The target was the PpiC domain of the chaperone SurA from Hahella chejuensis.

Target sequence: AEEYHLAHILIALPENPSDAQRKEAESKVEKIRSQLDQGVDFKQLAITYSDASTATQGGDLGWRKPDQVPSLFADVAPKLAPGQTSEPIRNSSGVHFVAMLE

Starting minibinder sequence: MSKLERLRRKAEKYLRAYLEAKSGEERRKYYEKIKEIFKEFVELAKRSPKAELYKLLLGALITIYKNDVDDLEAARRVVERFEALN

The two are predicted to dock like this:
Amino acid sequence: AEEYHLAHILIALPENPSDAQRKEAESKVEKIRSQLDQGVDFKQLAITYSDASTATQGGDLGWRKPDQVPSLFADVAPKLAPGQTSEPIRNSSGVHFVAMLE
Amino acid sequence: MSKLERLRRKAEKYLRAYLEAKSGEERRKYYEKIKEIFKEFVELAKRSPKAELYKLLLGALITIYKNDVDDLEAARRVVERFEALN
């Protein structure tokens, strides 16, 4: 059966962020994107920047069957190659990255 | 006390000293110590999931130093997360 080994980063924002909150979040997003381009390990970036409870585990979501993938990532995750990270995905909780670890 | 626990305590001391450093030279001193102890965790991580997490955290600190030594907020998050794994 097909399974995905996923990891995740959340840069949390409230629904109506102040200008300062938005700028801080975008600064973190740009630092993450730049470091991904440099080849920095996604789990190190999760440990550094992620606000999700999984951050201390490197953002690791474990192996997920297609129907166990969080709905926010359902369309993106299957399209990721091993080692690839998504573009930023934005919703009411903030800015997300998802990566296919292997 | 286990080797992992001895190394963890030493690493924690270096990480705290890194955050509390009062000069770039002092911070570099503890950065160098962190790089050396990171090598010990690379070996331990071959057998221990918990050592793997400590290794990732030390690696994150090393990356912060290399990429943006002035980002002390990021360093603080890493140190706090290292301490929370106890």

Every structure and effect described here was predicted, and none rests on a measurement.

## Mutant 1

Arg77Lys, in the binder's fourth helix, lowered computed binding relative to the starting design. Arg77 had formed a salt bridge with target Asp51, rested against Tyr49 and hydrogen-bonded to the backbone of Thr48, Tyr49 and Ser50. With lysine, no reliable complex was predicted. Positive charge alone was apparently insufficient without arginine's broad, hydrogen-donating guanidinium group.

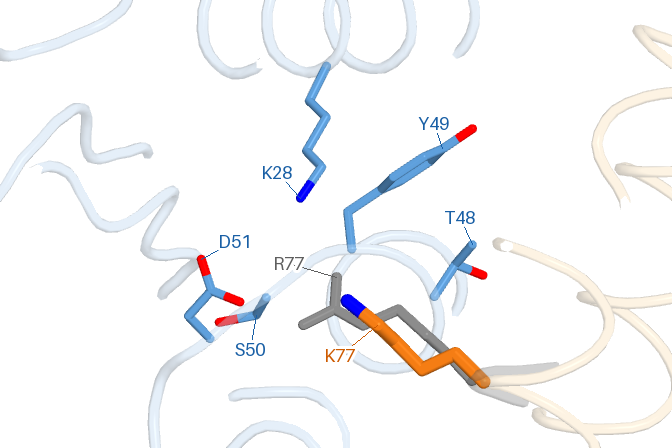
Arg77Lys, with the old side chain in gray, the new one in orange, and target Lys28 and Thr48 through Asp51 in blue. The close-ups each come from a single predicted structure, whose polar contacts are dashed; the discussion ignores those that don't recur across predictions.

## Mutant 2

Asp71Ile, in a binder loop, had a strongly negative predicted effect. Aspartate had made a salt bridge with target Lys31, and the mutant could not be placed with confidence. A hydrocarbon side chain presumably left that lysine without a useful partner.

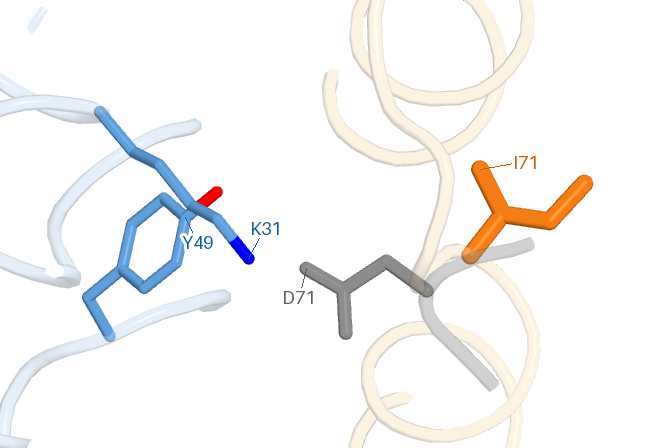
Asp71Ile laid onto the earlier design's pose, beside target Lys31 and Tyr49.

## Mutant 3

Asn67Trp, in the binder's third helix, left computed binding about level and was not kept. A hydrogen bond to target Gln38 gave way to a glancing contact, while binder Val78 and Leu85 gained contacts with target Ile47 and Thr56, respectively. These changes may have offset one another.

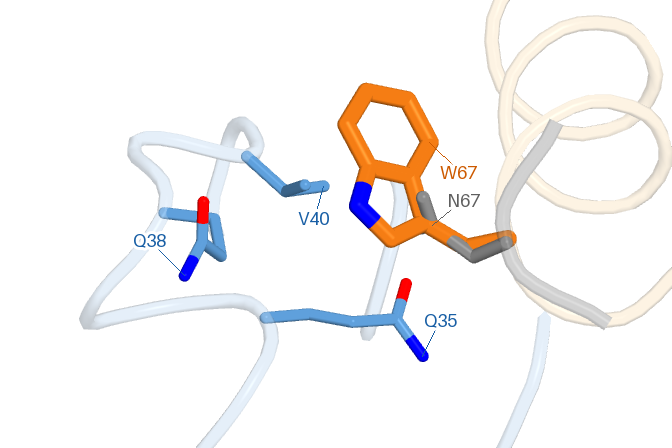
Asn67Trp with target Gln35, Gln38 and Val40.

## Mutant 4

With Thr63Asn, in the third helix, computed binding went up, and this mutant became the running best. Both side chains lay against target Val40, but threonine hydrogen-bonded to Gln44 and asparagine to Gln35, which may have allowed a better fit. Elsewhere, binder Ala60 and Val78 met target Ile47, and binder Leu85 met target Thr56. Binder Leu56 lost its contact with Ile47, and binder Asn67 its hydrogen bond to target Gln38.

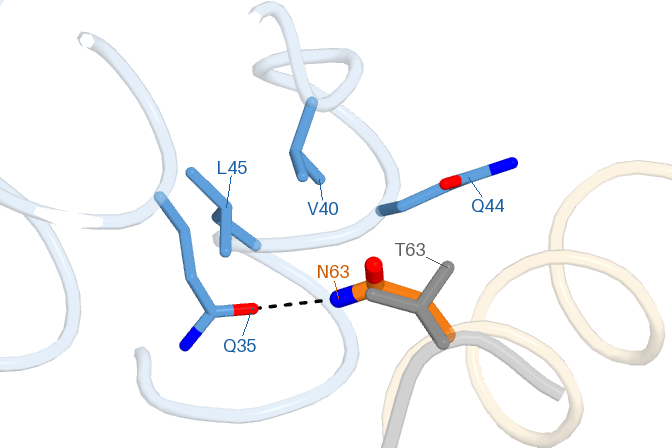
Thr63Asn among target Gln35, Val40, Gln44 and Leu45.

## Mutant 5

Arg81Lys, in the fourth helix, sent computed binding sharply down. Arginine had hydrogen-bonded to the target backbone at Ile47 and Ser50 and leaned on Thr56, whereas the mutant had no dependable placement. Lysine's single amino group probably could not span the same backbone carbonyls.

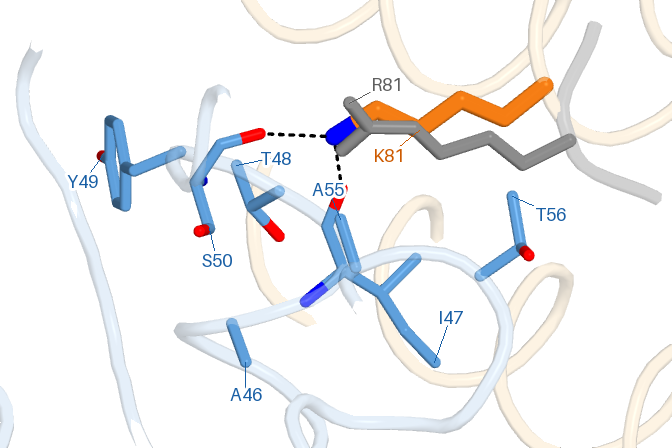
Arg81Lys with target Ala46 through Ser50, Ala55 and Thr56.

## Mutant 6

The predicted effect of Gly59Asp, in the third helix, was large and negative. Glycine had only grazed target Gln44, and aspartate left the arrangement of the complex uncertain. So faint a contact explained little, although there may have been no room for a side chain.

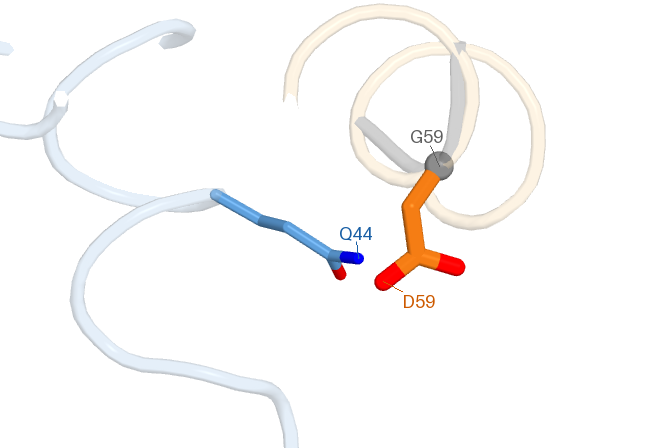
Gly59Asp superimposed on the earlier design's pose, next to target Gln44.

## Mutant 7

Asn67Thr + Arg77Tyr reduced computed binding greatly. In the running best, Asn67 had touched target Gln35, while Arg77 had engaged target Asp51 and the neighboring backbone. No convincing complex emerged for the mutant. Losing the arginine was a plausible cause, given Arg77Lys, but the two replacements were not tested separately.

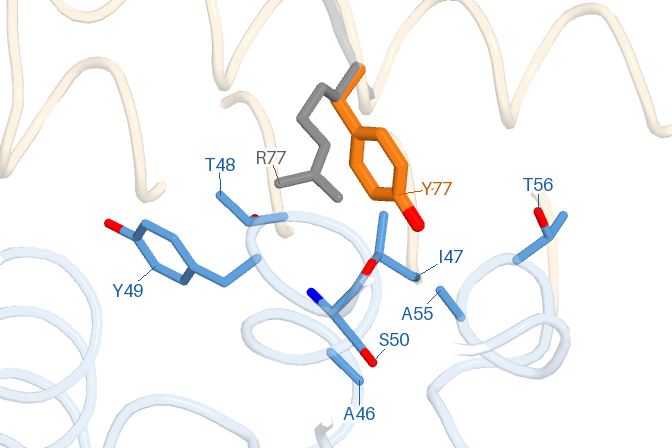
Arg77Tyr laid onto the earlier design's pose, with target Ala46 through Ser50, Ala55 and Thr56.

## Mutant 8

Asn67Gln had a positive predicted effect and joined Thr63Asn in the running best. Glutamine kept asparagine's contact with target Gln35 and restored a hydrogen bond to Gln38, although binder Asp68 lost its salt bridge with target Lys31. The extra methylene probably brought the amide within reach of Gln38, an advantage that tryptophan's bulk had not offered in the starting design.

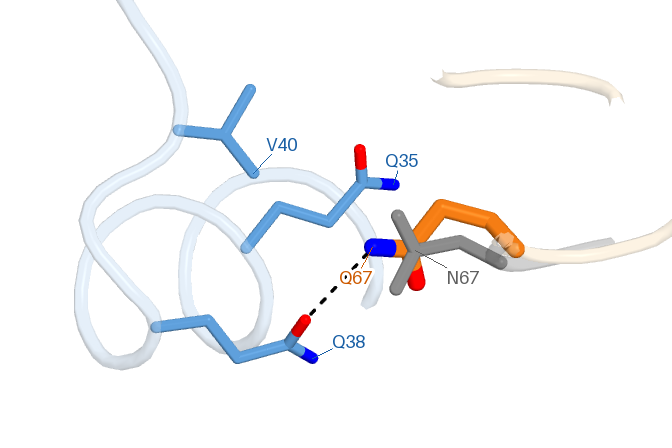
Asn67Gln beside target Gln35, Gln38 and Val40.

## Mutant 9

After Gly59Thr, computed binding fell steeply. Where glycine had brushed target Gln44, threonine yielded no trustworthy model of the interface. Since a neutral side chain fared poorly as well as the charged aspartate, crowding seemed a likelier explanation than charge.

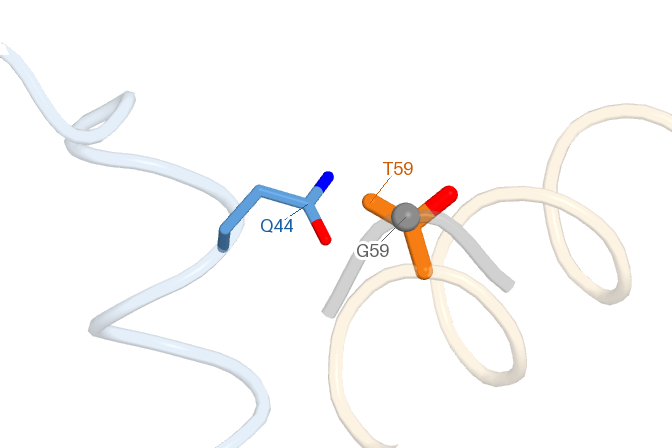
Gly59Thr near target Gln44.

## Mutant 10

Asn63Tyr put computed binding far below that of the running best. Asparagine had hydrogen-bonded to target Gln35 while touching Val40, and the mutant's position on the target was unresolved. Tyrosine can also form hydrogen bonds, but its ring was probably too large for this site.

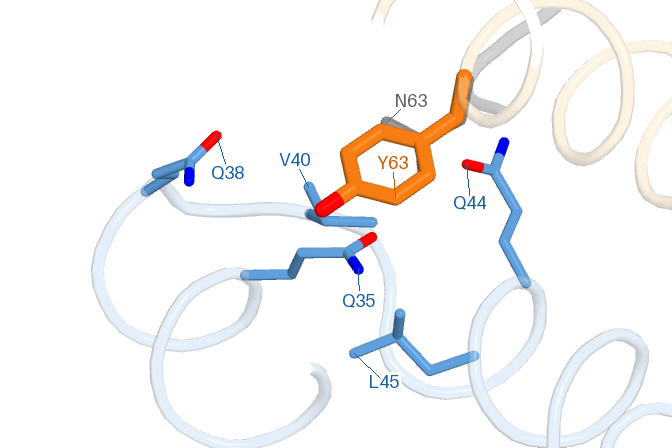
Asn63Tyr overlaid on the earlier design's pose, among target Gln35, Gln38, Val40, Gln44 and Leu45.

## Mutant 11

For Arg81Pro, the predicted effect was strongly negative. Arginine had donated hydrogen bonds to the backbone of target Ile47 and Ser50, and no reliable complex was found with proline. Proline cannot donate such bonds, and it may also have distorted the binder's fourth helix.

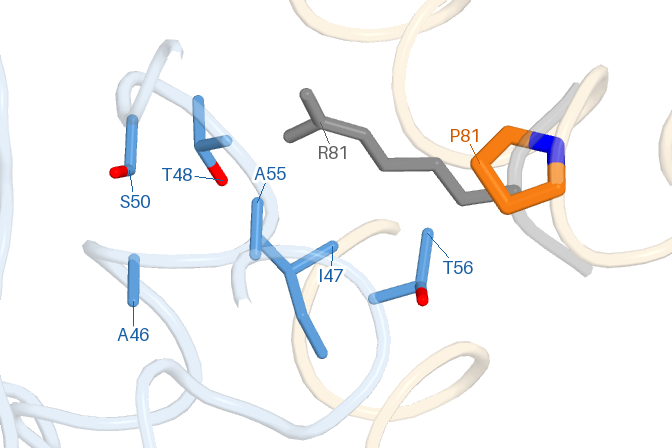
Arg81Pro with target Ala46, Ile47, Thr48, Ser50, Ala55 and Thr56.

## Mutant 12

Ile64Val, in the third helix, raised computed binding and was carried forward. Isoleucine had rested against target Thr48, which the shorter valine scarcely reached. Binder Val78 now contacted Thr48, binder Arg81 gained a hydrogen bond to the backbone of target Ala46, and binder Glu73 no longer sat near the like-charged target Glu24. Removing a little bulk may have let the fourth helix settle more favorably.

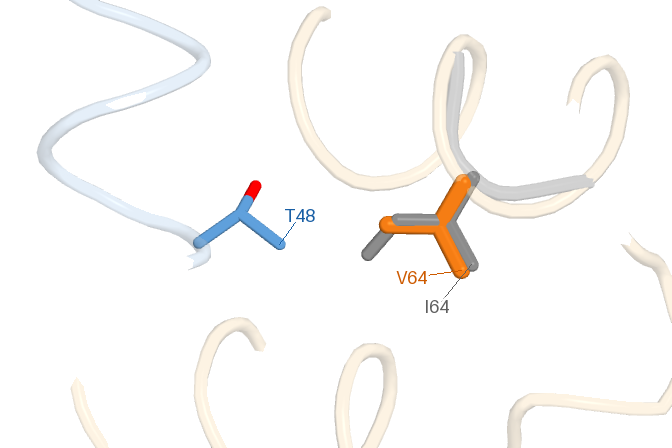
Ile64Val beside target Thr48.

## Mutant 13

With Arg77Val + Val78Met, computed binding dropped a long way. Arg77 had held target Asp51 and the adjacent backbone, and Val78 had fitted against target Ile47 and Thr48. The mutant could not be positioned reliably. Valine lacks arginine's polar chemistry, and methionine may have crowded its site, but their shares of the loss remained unknown.

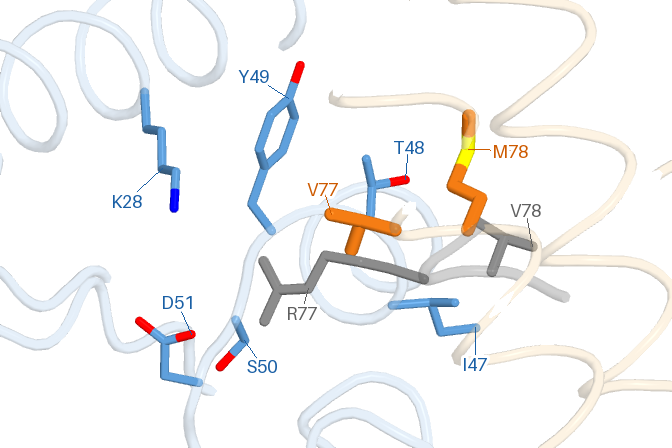
Arg77Val + Val78Met with target Lys28 and Ile47 through Asp51.

## Mutant 14

Asn63Ile had a large negative predicted effect. Isoleucine retained the contact with target Val40 and added one with Gln44, but gave up the hydrogen bond to Gln35. Binder Leu53 also gained contact with target Gln57. The added packing apparently could not replace a hydrogen bond, which both threonine and asparagine had supplied here.

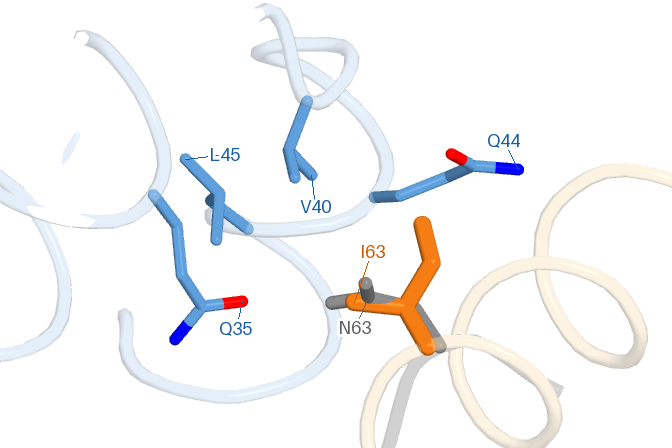
Asn63Ile among target Gln35, Val40, Gln44 and Leu45.

## Mutant 15

Arg28Glu + Val69Pro moved computed binding up, and both replacements entered the running best. Binder position 28 lay in the second helix and position 69 in a loop. Neither made a steady target contact before or after, so contacts did not explain the gain. Proline may have stiffened the loop carrying binder Asp71, or the charge reversal may have helped, but neither was tested alone.

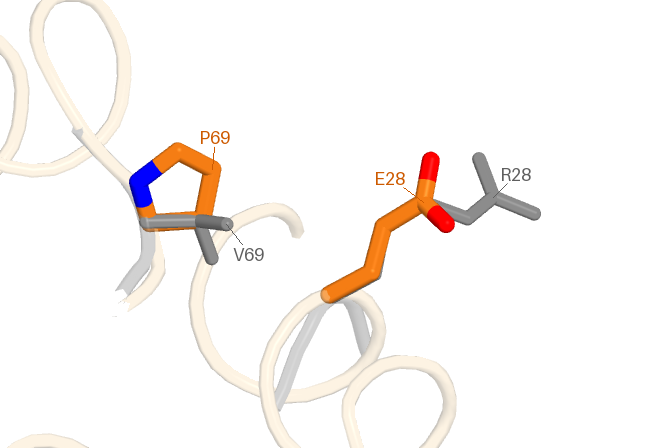
Arg28Glu + Val69Pro, with no target residue near enough to be drawn.

## Mutant 16

Asn63Phe brought computed binding down markedly. Asparagine had contacted target Val40 and hydrogen-bonded to Gln35, whereas phenylalanine gave no credible placement. Together with the tyrosine and isoleucine results, this suggested that the site favored a side chain both compact and polar.

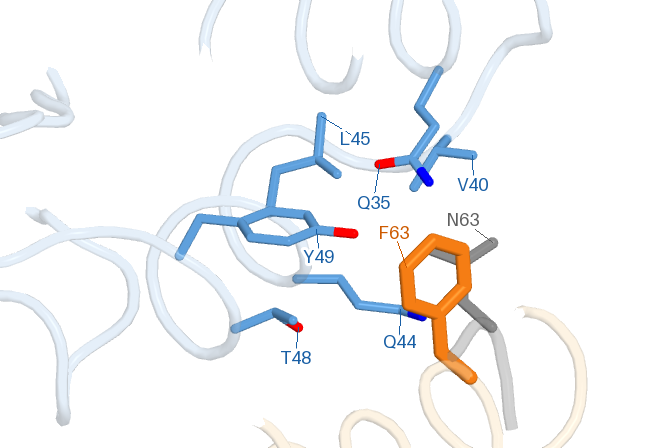
Asn63Phe with target Gln35, Val40, Gln44, Leu45, Thr48 and Tyr49.

## The overall best

The best design carried Arg28Glu + Thr63Asn + Ile64Val + Asn67Gln + Val69Pro. Its computed binding stood far above that of the starting design, and its interface was predicted with confidence.

Final sequence: MSKLERLRRKAEKYLRAYLEAKSGEEREKYYEKIKEIFKEFVELAKRSPKAELYKLLLGALINVYKQDPDDLEAARRVVERFEALN

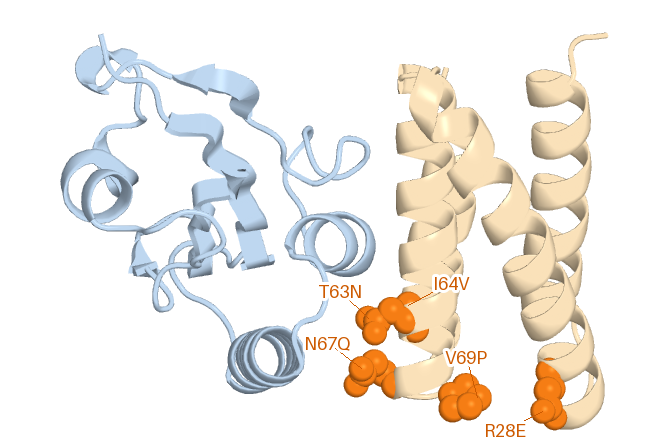
The whole final complex, with the target in pale blue, the binder in pale orange and the side chains that differ from the start as orange spheres.

## What the predictions favored

The predictions favored arginine at binder positions 77 and 81, where it hydrogen-bonded to the target backbone from Ala46 to Ser50, as a helix gave way to a loop. Arg77 also paired with target Asp51 and was preferred despite the nearby positive charge of target Lys28. An acidic side chain at binder position 71 complemented target Lys31.

Along the binder's third helix, amides of suitable length did best: Asn63 for target Gln35, and Gln67 for target Gln38. Binder Leu56, Leu57, Ala60 and Val78 formed a nonpolar surface around target Ile47, and binder Leu85 met target Thr56, although none of these was varied alone. Small residues were preferred nearby, with glycine at binder position 59 and valine over isoleucine at 64.

The predictions argued against giving up either arginine, even for lysine, making binder position 71 hydrophobic, adding a side chain at 59, or placing an aromatic or purely nonpolar residue at 63.